A helical minibinder against a DUF1364 domain-containing protein

The binder covers a surface of the target, a DUF1364 domain-containing protein, formed by one face of a helix and the loops nearby. Methionine, leucine and aromatic side chains lie there among glutamines and basic residues. The binder has 91 residues and meets this surface mainly through its second and third helices. All structures and effects described here are computed, not measured.

Target sequence: MIKSVKIRESARNEACSLRVHPQCQDGETVVFCHLQSNYRGMGFKSPDLFGVYGCNWCHSWLDSGKVDMHDQMRALQETQMKLYEKELIQVK

Starting binder sequence: DESVEEILELMEEFKEKMEELKEKADEAVENGDREEFMEVILELIELVIEYMKRLKEFAEDEDVREVVREARDEIIEYQSEFWMYLVENDQ

Co-folded model of the target and the binder:
């Protein structure tokens, strides 16, 4: 699957959905963070559907394995709702 | 209250649809059908979005605010369990 530039650019100036790091920041450092999977070869071919808006501080904790699954799934749901509102994912 | 009953019915519908989706996921895993597996992932996303939007319609009613918050948390927990299943069974 081809990664969508529009999905990745959609994080610009958004709120951090992770909100787990004590120094969490909205806006300037927020990027679209792909969630890590321990299993290579997931059937999900578009990694842009499995990602969250995260600031640089929360992103570093996500990559370090310090964000629990509940927080990851909450952030996933929040991010997917925003992508839907922006019409960047199709729900049919 | 009528709103509380509506929220409870909505949550029962959600749980039933999640069970149907789990059966589809089980089939995709058993058959090694990657296209069906991808379909399940997209349907999960759609299902959660749909029910979160329906719960939002009740969010401005202060009488049911706590029930709505509890329902949203429950949807997130079902989503989490489902995603863990999908990740563990992705081939």
């Amino acid at each position: 699957m081809i990664k969508s530039v529009k999905i990745r650019e959609s994080a610009r100036n958004e709120a951090c959905s992770l909100r787990v790091h004590p120094q969490c920041q909205d806006g300037e450092t927020v990027v679209f963070c792909h969630l890590q999977s321990n299993y290579r070869g997931m059937g999900f071919k578009s990694p842009d559907l499995f990602g969250v808006y995260g600031c640089n501080w929360c992103h570093s904790w996500l990559d370090s394995g310090k964000v629990d699954m509940h927080d990851q799934m909450r952030a996933l749901q929040e991010t997917q709702m925003k992508l839907y509102e922006k019409e960047l994912i199709q729900v049919k | 209250d009528e709103s509380v009953e509506e929220i409870l019915e909505l949550m029962e519908e959600f749980k039933e649809k999640m069970e149907e989706l789990k059966e589809k996921a089980d089939e995709a895993v058993e058959n090694g059908d990657r296209e069906e597996f991808m379909e399940v992932i997209l349907e999960l996303i759609e299902l959660v979005i749909e029910y979160m939007k329906r719960l939002k319609e009740f969010a401005e009613d202060e009488d049911v605010r706590e029930v709505v918050r509890e329902a949203r948390d429950e949807i997130i927990e079902y989503q989490s369990e489902f995603w863990m299943y999908l990740v563990e069974n992705d081939q």

Each design adds substitutions to the parent sequence, the best binder so far, and is compared with it. Substitutions carry forward only when a design becomes the parent.

Design 1. M38E, S80G and D90Y alter residues that respectively lie against target F44, touch target M73 and hydrogen-bond to the backbone of target M42. The set is predicted to be tolerated, without gain. Binder E38 still meets target F44, Y90 rests on target M42, and G80 keeps only faint contact. Binder Q79 now leans on target M73, perhaps compensating.

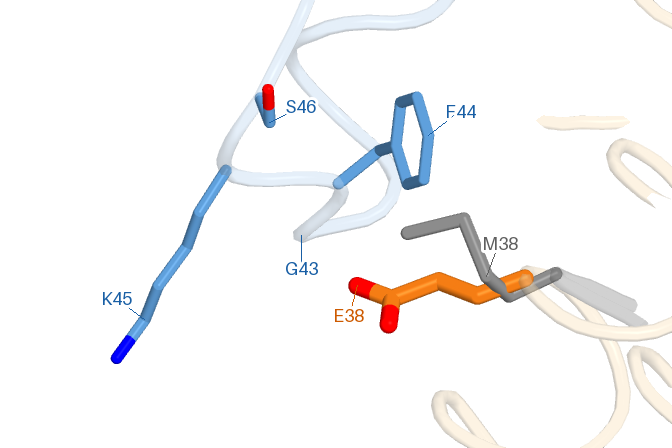
M38E beside target F44 and K45, with the old side chain gray, the new one orange and target residues blue. Here and below, any dashes link polar atoms that lie close in one sampled model; the discussion ignores those that don't recur across predictions.

Design 2. M38E, I41L, V48Q and I49T all fall in helix 2. The old residues at 38 and 41 touch target F44, V48 grazes target Q77, and I49 meets target M81 and Y84. This is a better predicted binder and becomes the parent sequence. In a shifted pose, E38 reaches target I2, L41 adds target L49, T49 keeps both partners, and Q48 hydrogen-bonds to target Q80. An amide plausibly suits this glutamine-lined patch, though its contribution is not isolated.

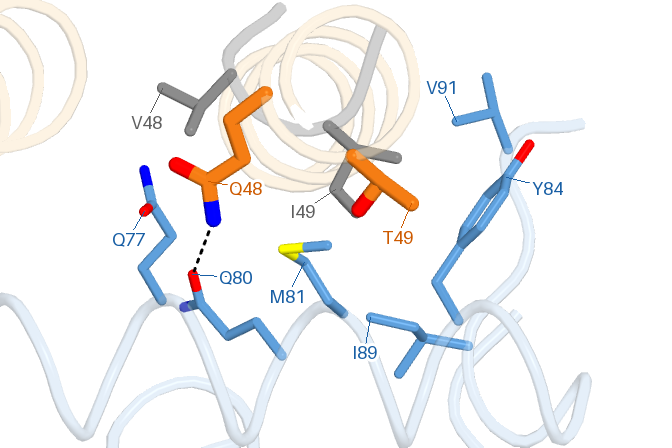
I49T and V48Q with target Q77, Q80, M81 and Y84.

Design 3. I45F enlarges a helix 2 residue seated on target Q80 and I89, while I76V shortens a helix 3 residue on target R74. The pair is predicted to weaken binding greatly, and no reliable complex emerges. The phenyl ring may be too bulky for its site, or valine may leave a gap.

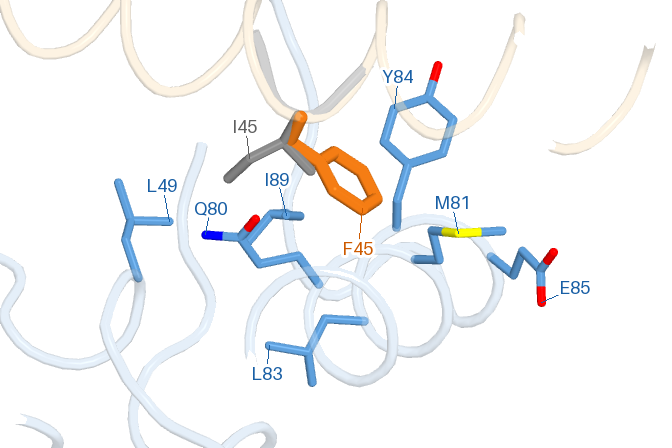
I45F laid onto the parent pose, among target L49, Q80, Y84 and I89.

Design 4. L42Y and E43G change helix 2 where it touches target I2, L49 and V91. Q79N and D90S replace hydrogen-bond partners of target Q77 and the target M42 backbone. By the model, this design is far less likely to bind. Its placement is uncertain, so crowding by tyrosine and loosening of the helix by glycine remain conjectures.

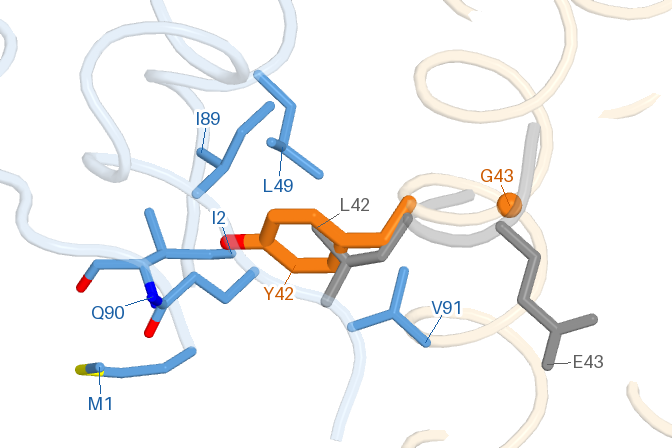
L42Y and E43G on the parent pose, near target I2, L49 and V91.

Design 5. L41I moves the branch point of a side chain touching target F44 and L49, and Q79T shortens one hydrogen-bonded to target Q77. Together they are predicted to strengthen binding, and both are kept. The pose shifts: I41 lies against target L49 and F50, I45 gains target Y84, and T79 hardly reaches target Q77. The benefit may come from the overall reseating.

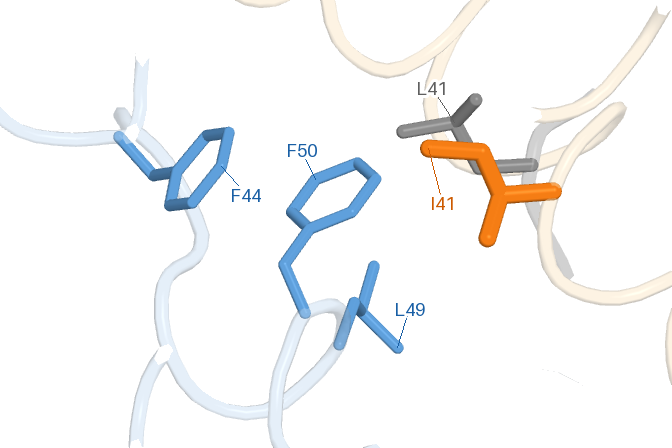
L41I with target F44, L49 and F50.

Design 6. I45E puts a charge where isoleucine meets target Q80, Y84 and I89. With it come I75L and I76L, beside target Q77, and D90Y, at a loop residue touching target F44, F50 and the K45 backbone. The combination is predicted to be severely damaging and yields no dependable pose. Burying a carboxylate at 45 is a likely cause, since D90Y is tolerated in design 1, albeit in a different pose.

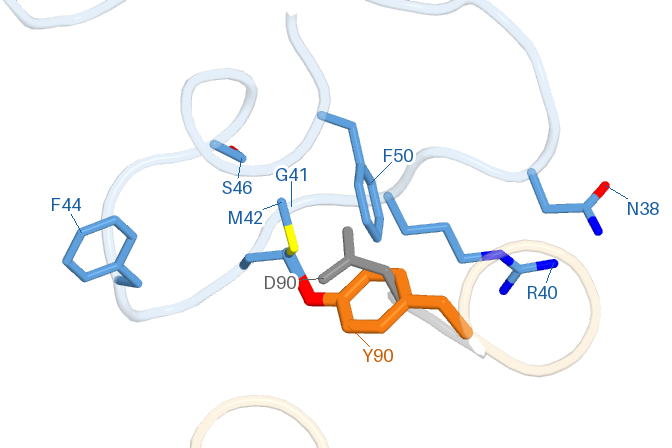
D90Y with target M42, F44 and F50.

Design 7. R34M removes a helix 2 arginine that lies along target K45 and hydrogen-bonds to target S46. Q91L changes the last residue, which brushes target K45. The result is a poorer predicted binder. Both new residues contact target G43, while binder E38 loses target L49 and binder V87 loses target F44. These losses may outweigh the gains, but neither substitution can be singled out.

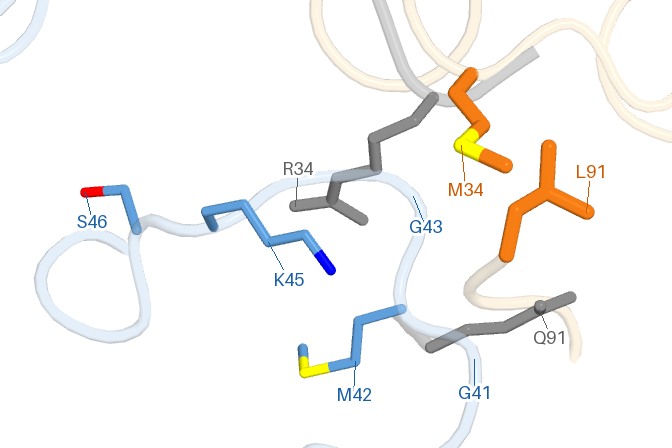
R34M and Q91L near target G43, K45 and S46.

Design 8. I41K and I45N make polar two isoleucines that between them cover target L49, F50, Q80, Y84 and I89. E50M alters a marginal contact with target Y84, and S80Q a hydrogen bond to target Q77. Predicted binding weakens sharply, leaving no trustworthy arrangement. Loss of the nonpolar face of helix 2 is the simplest inference.

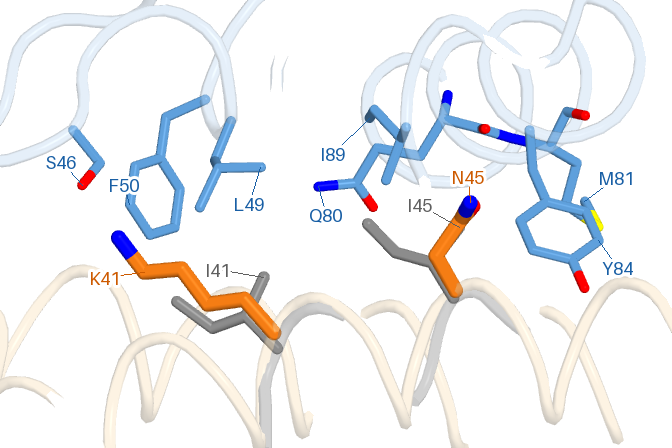
I45N and I41K overlaid on the parent pose, with target L49, F50, Y84 and I89.

Design 9. E35R reverses a helix 2 charge that has no steady target partner. D90G strips the side chain from the loop residue on target F44 and F50. The model makes this design less likely to bind. R35 also finds no lasting partner, and G90 only skims the two rings, so lost packing or a floppier tail may be responsible.

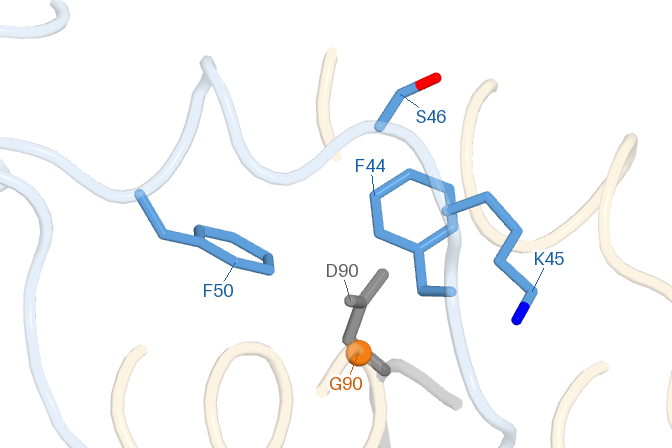
D90G beside target F44, K45 and F50.

Design 10. E46I replaces a hydrogen-bond partner of target Y84, and T49F enlarges a residue against target Y84 and E85. D90L and Q91Y change the tail near target F44, K45 and F50. This is a much poorer predicted binder, with no credible pose. The missing hydrogen bond and the bulk at 49 could each contribute.

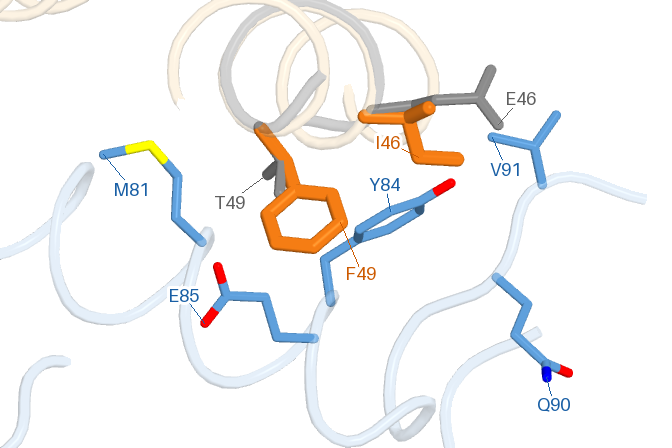
T49F and E46I placed on the parent pose, by target M81, Y84, E85 and V91.

Design 11. E46Y changes the same partner of target Y84, while W83Q removes a helix 3 indole spanning target L76, Q77 and Q80. The substitutions are predicted to be damaging. Y46 stays against target Y84 and V91 without the hydrogen bond. Q83 hydrogen-bonds to target Q80 but packs only against target L76, probably a poor exchange for a broad ring.

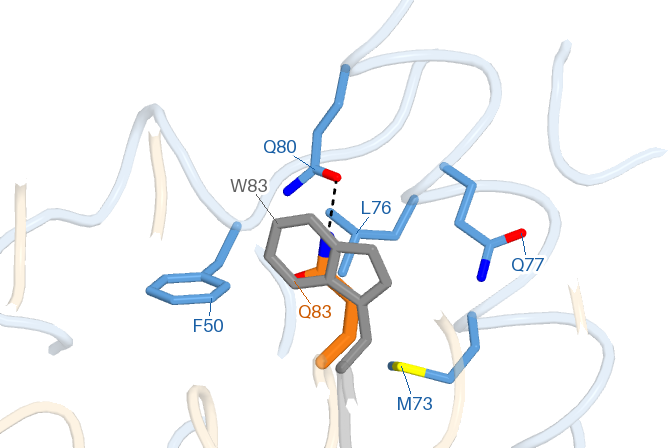
W83Q with target L76, Q77 and Q80.

Design 12. E38K, E46I and E50N remove three acids from helix 2. The first touches target L49, the second bonds to target Y84, and the third just reaches that ring. Binding becomes far less likely, by the model, and the binder cannot be placed with confidence. The lost bond may matter, as may reduced negative charge near the target's basic residues.

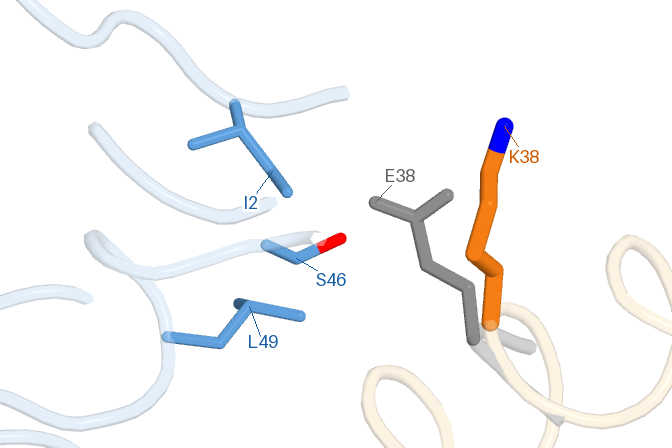
E38K laid onto the parent pose, with target I2, S46 and L49.

Design 13. E38Q neutralizes the residue on target L49, and V87I lengthens a helix 3 residue touching target F44, F50 and M73. Predicted binding is essentially unchanged, and the parent sequence stays. Q38 moves to target I2, while I87 keeps the same neighbours, suggesting that its extra carbon reaches nothing new.

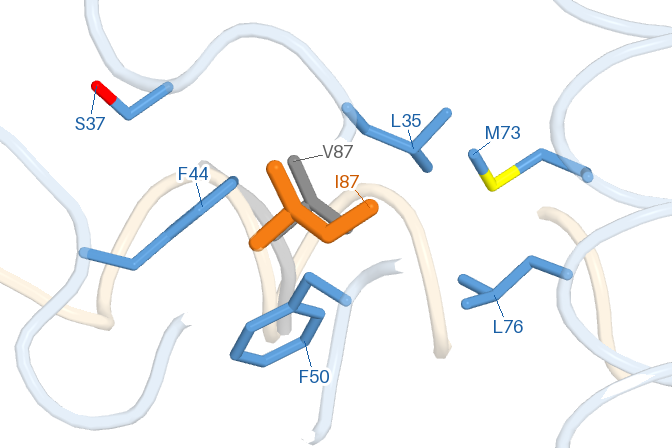
V87I among target F44, F50 and M73.

Design 14. R34M, E43K and V87L alter, in turn, the contact with target K45 and S46, that with target V91, and that with target F44, F50 and M73. The set is predicted to be strongly advantageous and becomes the parent sequence. M34 rests on target M42 and G43, and K43 retains target V91. L87 trades target F44 for target Y39 and S37, with a backbone hydrogen bond to the serine. Leucine's shape may fit here better than valine's or isoleucine's, although the three effects are not separated. R34M also appears in design 7, so its company evidently matters.

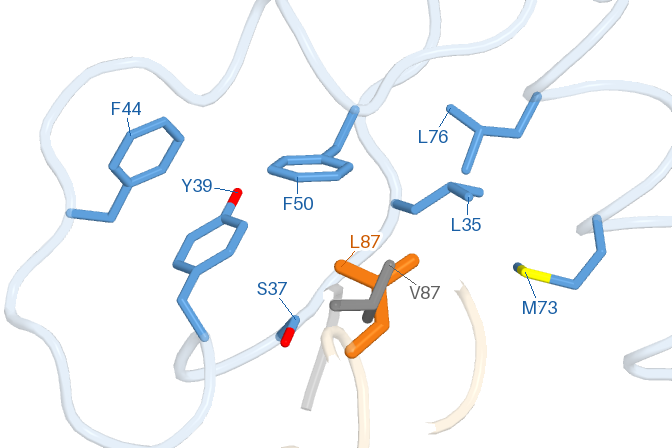
V87L among target S37, Y39, F50 and M73.

Design 15. T49L enlarges the threonine against target M81, Y84 and E85. K53R changes a residue with no consistent contact, and E88Q one at the fringe of target N38 and R40. A large weakening of binding is predicted. L49 exchanges target E85 for target V91, and R53 and Q88 make only glancing contacts. Further along helix 2, binder E38 and I41 lose partners, so bulk at 49 may unseat the helix.

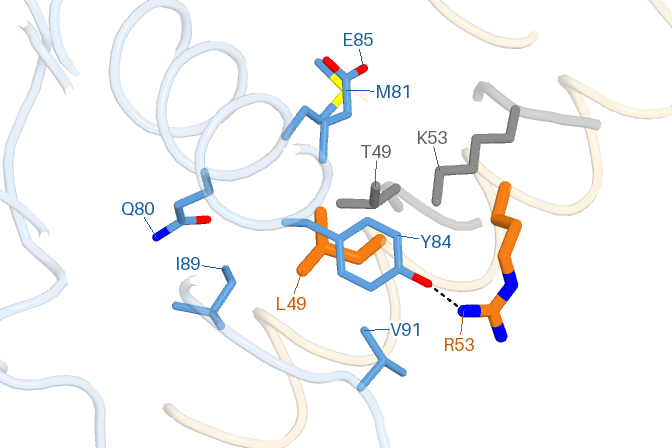
T49L and K53R with target M81, Y84, E85 and V91.

Design 16. E39Q neutralizes a helix 2 residue without a regular target partner, and I41L restores leucine at the contact with target L49 and F50. By the model, the design is more likely to bind, and both substitutions are retained. Q39 hydrogen-bonds to the backbone of target K92, and L41 now meets target M42. Since swaps in both directions at 41 accompany gains, neither isomer appears inherently superior.

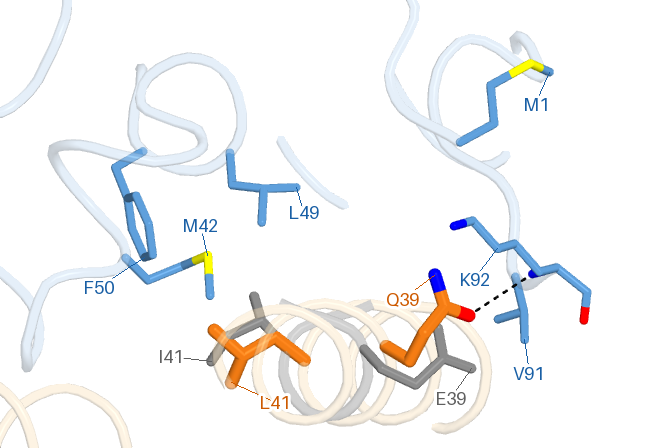
I41L and E39Q with target M42, L49, F50 and K92.

Design 16 is the best overall, a far better predicted binder than the start, with a confidently modelled interface. It carries R34M, M38E, E39Q, I41L, E43K, V48Q, I49T, Q79T and V87L.

Final binder sequence: DESVEEILELMEEFKEKMEELKEKADEAVENGDMEEFEQVLLKLIELQTEYMKRLKEFAEDEDVREVVREARDEIIEYTSEFWMYLLENDQ

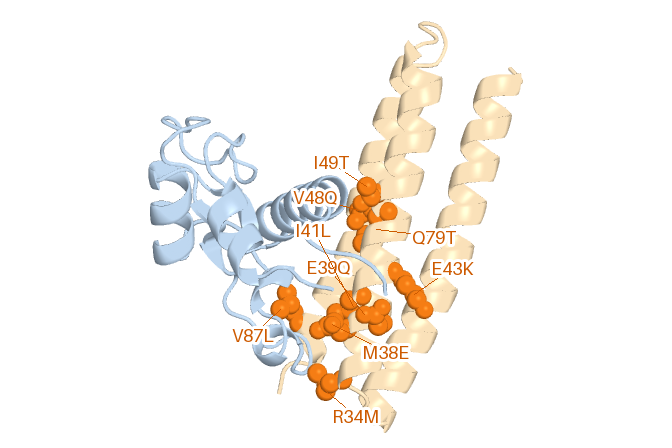
The final complex, with the target pale blue, the binder pale orange and side chains that differ from the start as orange spheres.

The predictions favor a nonpolar core bordered by polar contacts, though each preference is inferred from grouped substitutions. On binder helix 2, they favor leucine or isoleucine at 41, isoleucine at 45 against target Q80 and I89, and a compact threonine at 49 beside target M81 and Y84. Glutamate at 46 and glutamine at 48 hydrogen-bond to target Y84 and Q77. Acids at 35 and 38 pair with target K45 in the final model.

On binder helix 3, the predictions favor tryptophan at 83 and leucine at 87, covering the patch around target Y39 and M73. Beyond them, aspartate at 90 bonds to the backbone of the target loop. The changes to avoid are those that accompany predicted losses: charge at 41, polar or aromatic residues at 45, leucine or phenylalanine at 49, and removal of binder E46 or W83.